# A helical minibinder on the cupin domain of QdtA

The starting design is a 70-residue minibinder that lays two helices against its target, a sugar 3,4-ketoisomerase QdtA cupin domain-containing protein. The structures and each shift in binding are computed predictions, none checked by experiment.

Target sequence: MNKYNKNLKLQSETSISDFQKSNIYSQISMLYVGKKHTDERGTITFNNDFDASQIKRIYTIENHSTDFIRGWQGHQIEQRWFACVKGSFQISVIKVDDFQHPSKNLEKKVFHLTDEHLTYLHIPAGCITAIQALEAGAKLLVLADYLLGEVQDEYRFPLEYFEAREKKNL

Starting design: QSQFVRETEQLIRDARQFIRELRQMQANGQDSPEVRNLIRQLEQFIEVKRAALRRYAAIRSPAGRRAARQ

Backbone model:
């Protein structure tokens, strides 16, 4: 076996490991993809892959308009799960390096959630979000693993805080 | 609009490339439950992204804009 053949075999096993460290896999690991069943009684959207036993708090968000962006807001300890139950939303997620003084050039992951399936987007601890409705009257279901006030853990940053260097890209 | 679409299409292309690599491993005798699970996860990811693109296009169509005024 020559060096290239050996490297191809190692690269194949390394490709799985590299994929599991990749940005796409990090996004896949945040999604619990739901399903839909329709018959003469109507439609059920459901998610049998989501374990709800850890949830302690539930609320909904409806933004005033599709122009409004709710954020940046997040938690160092609390986890959240978002599901669009009506309409559609754009959800931007940043993993924060330092909640006292975040870097301005952090990677932003952007997700679109629709009411077509009951898909949950997991927001891990240490992440902040910006939430924008894409349709009037859209509603977002939020699940969290801490009761309100159980920890002092809420952080907010101005929307413009993470707007990087647009002037160089005119 | 065009940034969301471009980025989402790129994610789909990248996910398809990973599926091709995983299917190459299957063809080379390196199949496993882990490989099959990763392919399934990538296929689900692609479907979520394609659904998002379809919804985005529907919202911006003339019919979608008319419905939004109601």
């Amino acid at each position: 076996m020559n060096k290239y053949n050996k490297n191809l075999k190692l690269q194949s096993e390394t490709s799985i490991s590299d994929f599991q460290k990749s940005n796409i896999y990090s996004q896949i690991s945040m999604l619990y993809v739901g399903k839909k069943h329709t018959d003469e009684r109507g439609t059920i959207t459901f998610n049998n892959d989501f374990d709800a036993s850890q949830i302690k708090r539930i609320y909904t968000i409806e933004n005033h308009s599709t122009d409004f962006i709710r954020g940046w807001q997040g938690h160092q300890i609390e986890q959240r799960w978002f599901a669009c139950v009506k309409g559609s939303f754009q959800i931007s997620v940043i993993k924060v390096d330092d909640f006292q003084h975040p870097s301005k050039n952090l990677e932003k992951k952007v997700f679109h959630l629709t009411d077509e399936h009951l898909t949950y987007l997991h927001i891990p601890a240490g992440c902040i979000t910006a939430i924008q409705a894409l349709e009037a009257g859209a509603k977002l279901l939020v699940l969290a693993d801490y009761l309100l006030g159980e920890v002092q853990d809420e952080y907010r940053f101005p929307l413009e805080y993470f707007e990087a260097r647009e002037k160089k890209n005119l | 609009q065009s940034q969301f679409v471009r980025e989402t299409e790129q994610l789909i292309r990248d996910a398809r490339q990973f599926i091709r690599e995983l299917r190459q491993m299957q063809a080379n005798g390196q199949d496993s439950p882990e490989v099959r699970n990763l392919i399934r996860q990538l296929e689900q990811f692609i479907e979520v992204k394609r659904a998002a693109l379809r919804r985005y296009a529907a919202i911006r169509s003339p019919a979608g804009r008319r419905a939004a005024r109601q």

Binder L11 and F18 on helix 1, with L38, L42 and F45 on helix 2, cover a hydrophobic patch formed by target F19, I24, Y25, I28 and L31. Farther along helix 2, binder R55 forms salt bridges with target D115 and E135 and a hydrogen bond to the backbone of target G87.

## The acidic site and the hydrophobic patch

Candidate 1 combines D14V, E34V and R55H and is predicted to bind about as well as the start, which remains the running best. The binder shifts, and its V14 adds contacts with target I16 and Q20, while position 34 gives up its hydrogen bond to that glutamine. Binder H55 holds target D115 and E135 by hydrogen bonds instead of salt bridges. Gains and losses may cancel.

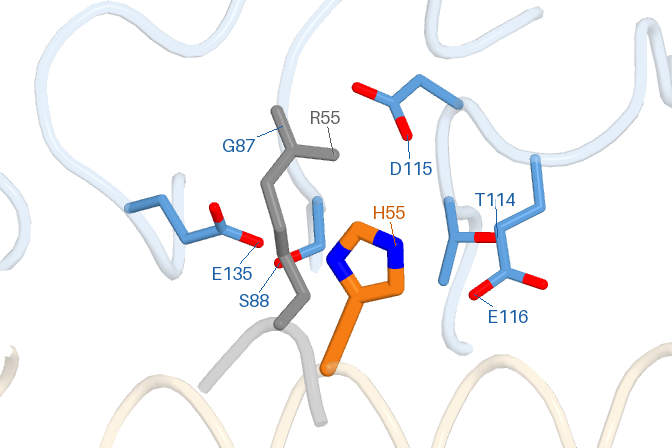
R55H beside target D115 and E135, with the old side chain gray, the new one orange and target residues blue. Each close-up shows one of several predicted models, with close polar atoms joined by dashes; the text goes by what most predictions agree on, which may be fewer bonds.

Candidate 2, L11Q with F18Q, is predicted to be harmless. Binder Q11 only grazes target I24, and binder Q18 leaves it while keeping target F19. The contacts do not explain why losing this nonpolar surface costs so little.

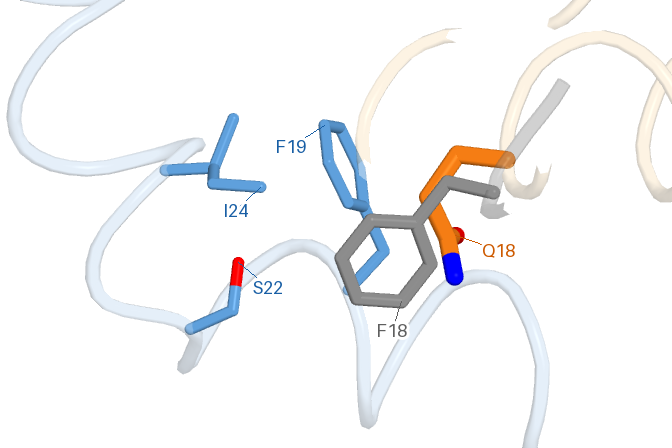
F18Q near target F19, S22 and I24.

With F45R and R55Q, candidate 3 is predicted to bind far worse. It cannot be placed reliably, so its contacts are unknown. Plausibly, a charge is unwelcome where binder F45 lay against target I24, I28 and L31, and neutral glutamine cannot replace the salt bridges of binder R55.

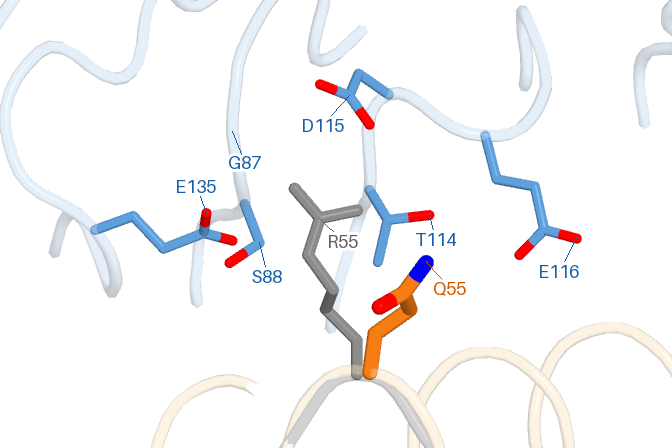
R55Q laid onto the earlier design's pose, near target D115 and E135.

Q41M and R55Y, in candidate 4, are expected to hurt. Binder M41 rests on target I28 as the glutamine did. Binder Y55 hydrogen-bonds to target D115 but loses target E135 and G87, which makes position 55 the likelier cause.

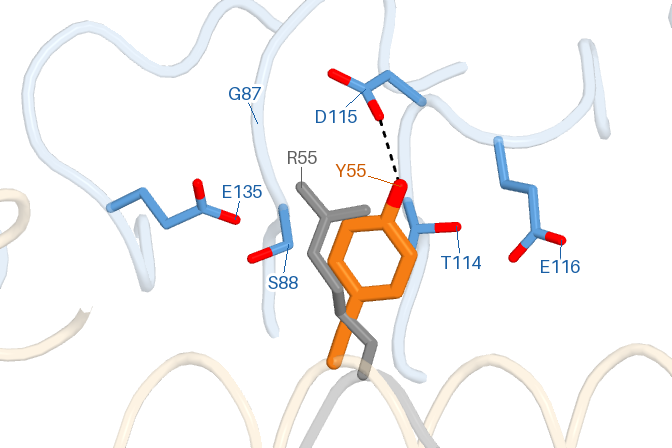
R55Y among target S88, T114 and D115.

Candidate 5 pairs F4Q with R55H and is predicted to bind worse. Binder position 4 trades its ring contact with target H112 for a hydrogen bond to target Q90, and binder Y56 takes up the vacated histidine. Binder H55 again lacks salt bridges. Since candidate 1 tolerates R55H, the accompanying mutations appear to matter.

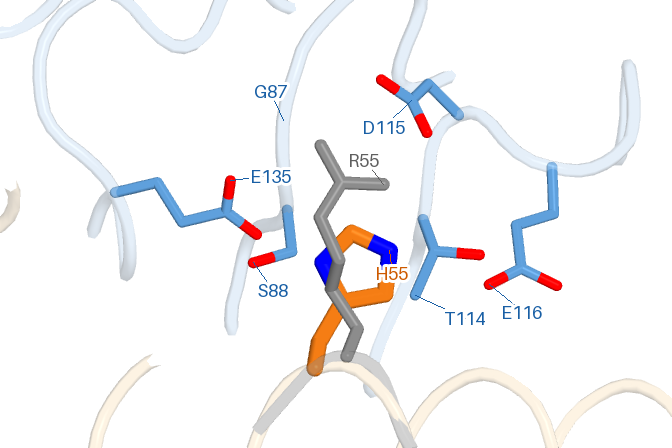
R55H with target S88, T114 and E135.

## Along helix 2

No clear change is predicted for candidate 6, E34L with R54V. Binder E34 had hydrogen-bonded to target Q20 and binder R54 had skimmed target E116, but neither replacement holds a contact. As the pose shifts, binder D14 takes over the bond to target Q20, perhaps compensating.

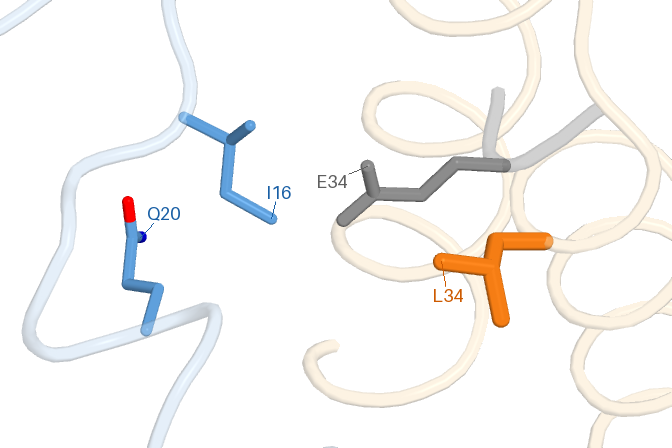
E34L near target I16 and Q20.

Candidate 7 carries E7Q and I59A, together predicted to be harmful. Binder position 7 has no lasting contact in either form. Binder I59 leaned on target E135, which alanine scarcely reaches, so the shorter side chain probably leaves this edge poorly covered.

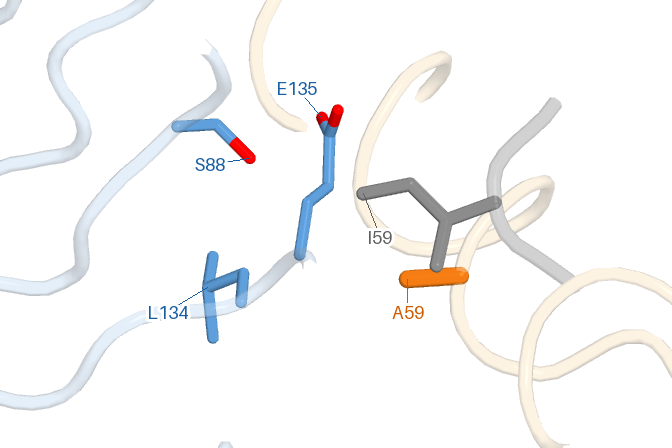
I59A beside target L134 and E135.

N37Q and Q41M leave candidate 8 predicted to bind much like the running best. Binder position 37 stays disengaged, and methionine at 41 keeps the existing contact with target I28 without evident benefit.

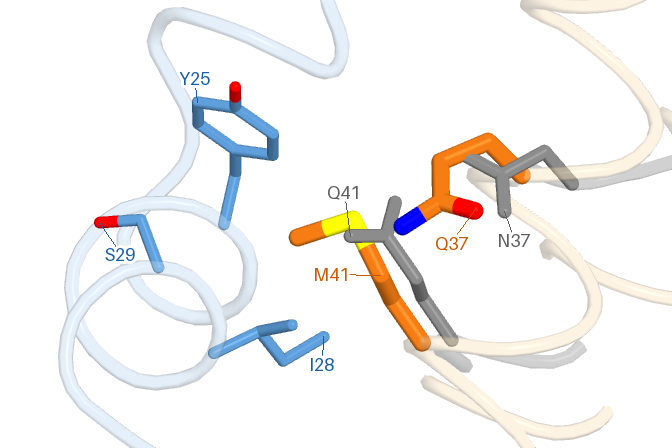
Q41M and N37Q near target Y25, I28 and S29.

Candidate 9, R55Q with I59M, is predicted to bind worse. Binder Q55 hydrogen-bonds to target E135 but offers the acids no countercharge, while binder M59 leaves that glutamate and only brushes target L134. Either loss could contribute.

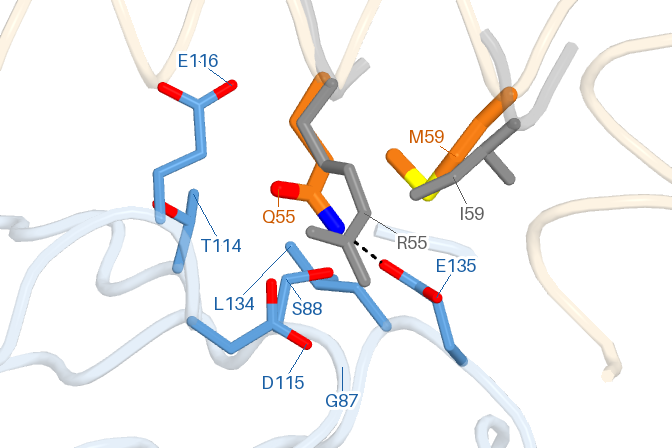
R55Q and I59M around target D115, L134 and E135.

In candidate 10, A15S and I59R are expected to help, and both enter the running best. Binder S15, like the alanine, hardly meets target I24. Binder R59 lies along target L134 and E135 and hydrogen-bonds to target S88; a long cationic side chain plausibly suits this acidic edge. The pose also shifts, pairing binder E21 with target K21 in a salt bridge, so the gain may be distributed.

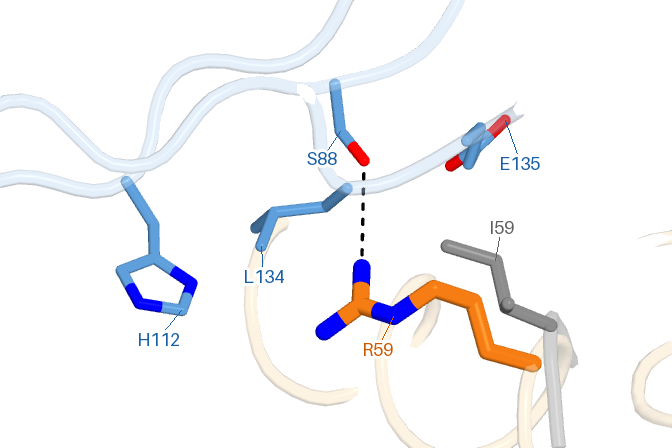
I59R beside target S88, L134 and E135.

## Facing the target's N-terminal region

Candidate 11 introduces S15A, F18Y and R59A and is predicted to bind worse. Binder position 15 remains marginal. In a shifted pose, the ring at 18 moves from target I16, K21 and Y25 to L10, F19 and I24, and the salt bridge to target K21 disappears. Binder A59 loses the arginine's contacts, again suggesting that reach matters there.

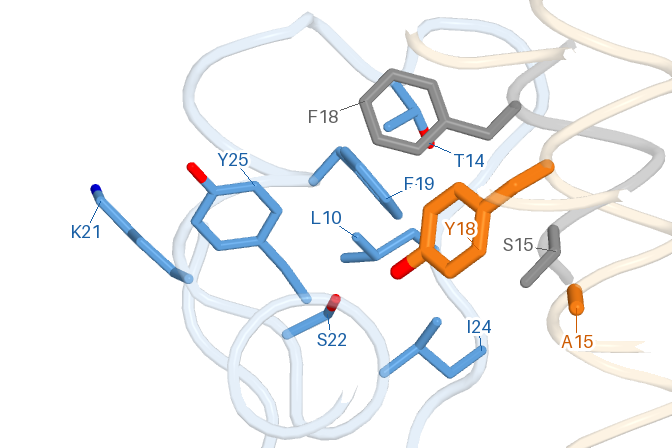
F18Y and S15A near target L10, F19, K21 and I24.

F18H, L38R and Q44Y, in candidate 12, are expected to hurt badly. All keep their neighbors: binder H18 even adds a hydrogen bond to target Y25, binder R38 meets the same tyrosine, and binder Y44 stays on target V33. Placing polar and charged groups in formerly nonpolar positions may be costly, and binder R55 also loses packing with target G87 and E135. The causes cannot be separated.

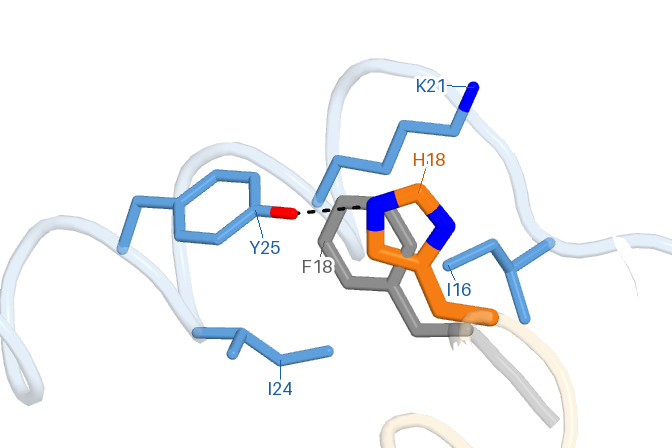
F18H among target I16, K21 and Y25.

Candidate 13, D14E with Q41L, is predicted to bind better and becomes the running best. Binder E14 preserves the aspartate's hydrogen bond to target Q20, and binder L41 stays against target I28. Leucine may fit that nonpolar partner well, but methionine brought no evident gain, so hydrophobicity alone is a poor explanation. The unchanged contacts leave the cause open.

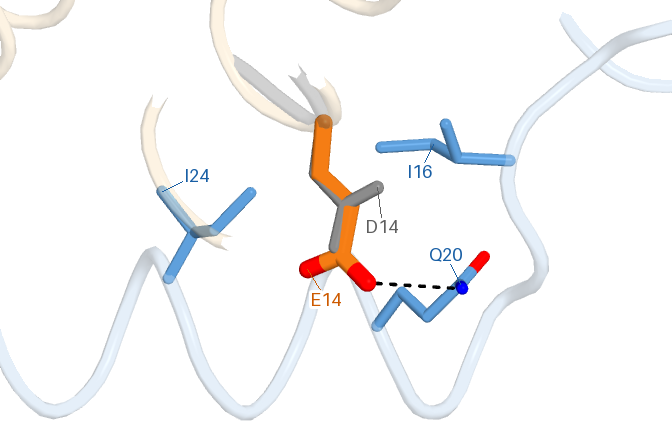
D14E near target I16, Q20 and I24.

E7Q and E14P are predicted to be harmful in candidate 14. Binder position 7 still lies idle. Binder P14 touches target I16 and Q20 but cannot keep the glutamate's hydrogen bond, and proline can distort a helix. At a distance, binder R55 loses its bond to the backbone of target G87, which may also count.

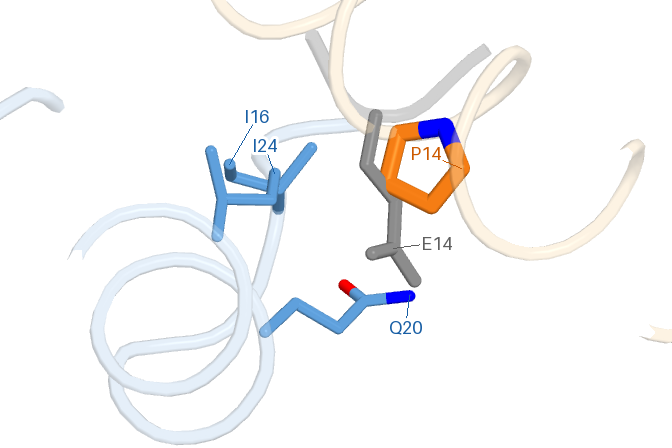
E14P beside target I16 and Q20.

Candidate 15, Q3E with E7Q, is predicted to be neutral. Neither binder position engages the target before or after, and net charge is conserved. This suggests that E7Q is not the main liability in candidates 7 and 14.

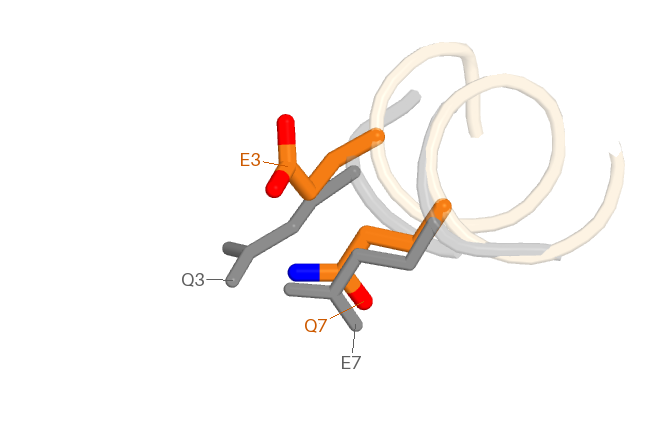
Q3E and E7Q, with no target residue close enough to draw.

## The middle of helix 2

With E14P, F45L and A51L, candidate 16 is predicted to bind better, and all three pass into the running best. Binder L51 rests against target E116 and H117, where alanine barely reached the surface. The smaller binder L45 keeps target Q27 and I28 but releases I24 and L31, while binder L11 settles against target N23, I24 and Q27. Binder P14 again forfeits the hydrogen bond to target Q20. Given candidate 14, the new leucines may be outweighing a cost of proline, though no mutation is isolated.

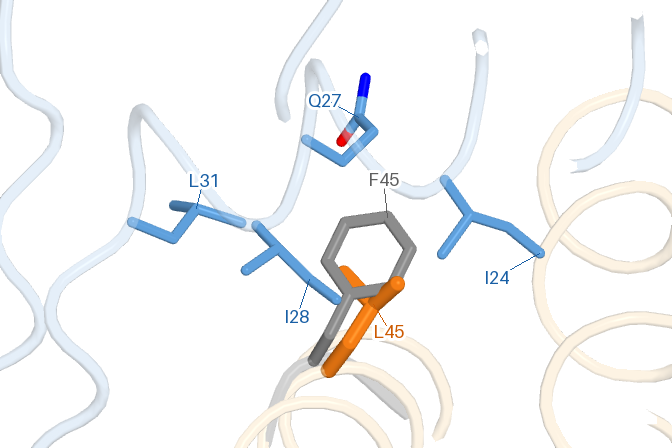
F45L among target I24, Q27, I28 and L31.

Candidate 17 combines E34I and K49W and is predicted to bind far worse. Binder position 34 loses only a glancing contact with target L8. Binder W49 retains the lysine's hydrogen bond to target Q27 and presses against it, but binder L41 leaves target I28 and binder E21 loses its bonds to target S15. The bulky ring may disturb the fit of both helices.

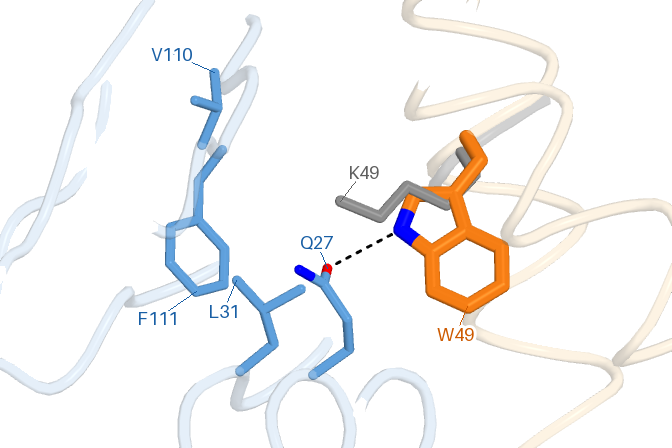
K49W near target Q27, L31, V110 and F111.

## The whole interface

The overall best is candidate 16, predicted to bind far better than the start, with a confidently modelled interface. Its net mutations are D14P, A15S, Q41L, F45L, A51L and I59R.

Final design: QSQFVRETEQLIRPSRQFIRELRQMQANGQDSPEVRNLIRLLEQLIEVKRLALRRYAARRSPAGRRAARQ

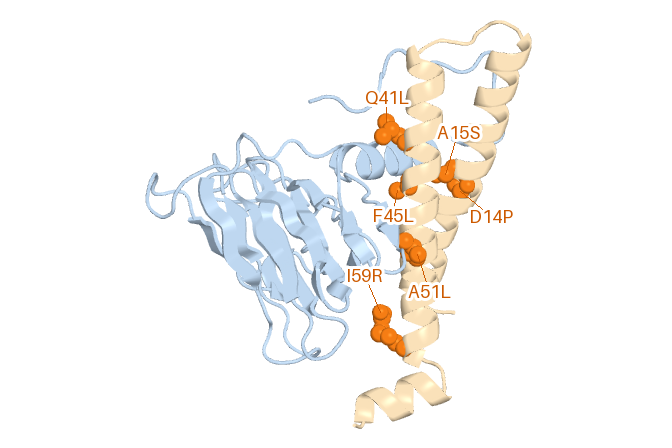
The final complex, with the target pale blue, the binder pale orange and side chains that differ from the start as orange spheres.

The predictions favor long, positively charged side chains at the acidic site. Binder R55 pairs with target D115, E116 and E135, and binder R59 engages target S88 and E135. Along helix 2 they favor moderately sized aliphatic residues: binder L41, L42 and L45 around target I28, binder V48 on target V33, and binder L51 against target E116 and H117. Helix 1 adds nonpolar contacts through F4, L11 and F18, although glutamine is tolerated at the latter two in the starting design. Binder E21 and K49 supply hydrogen bonds to target S15 and Q27, respectively.

The changes to avoid, each seen only in combination, are removing the arginine at binder position 55, shortening 59 to alanine, putting arginine at 38 or 45, and placing tryptophan at 49. Proline at 14 is best regarded as tolerated in this design, with no clear predicted benefit of its own.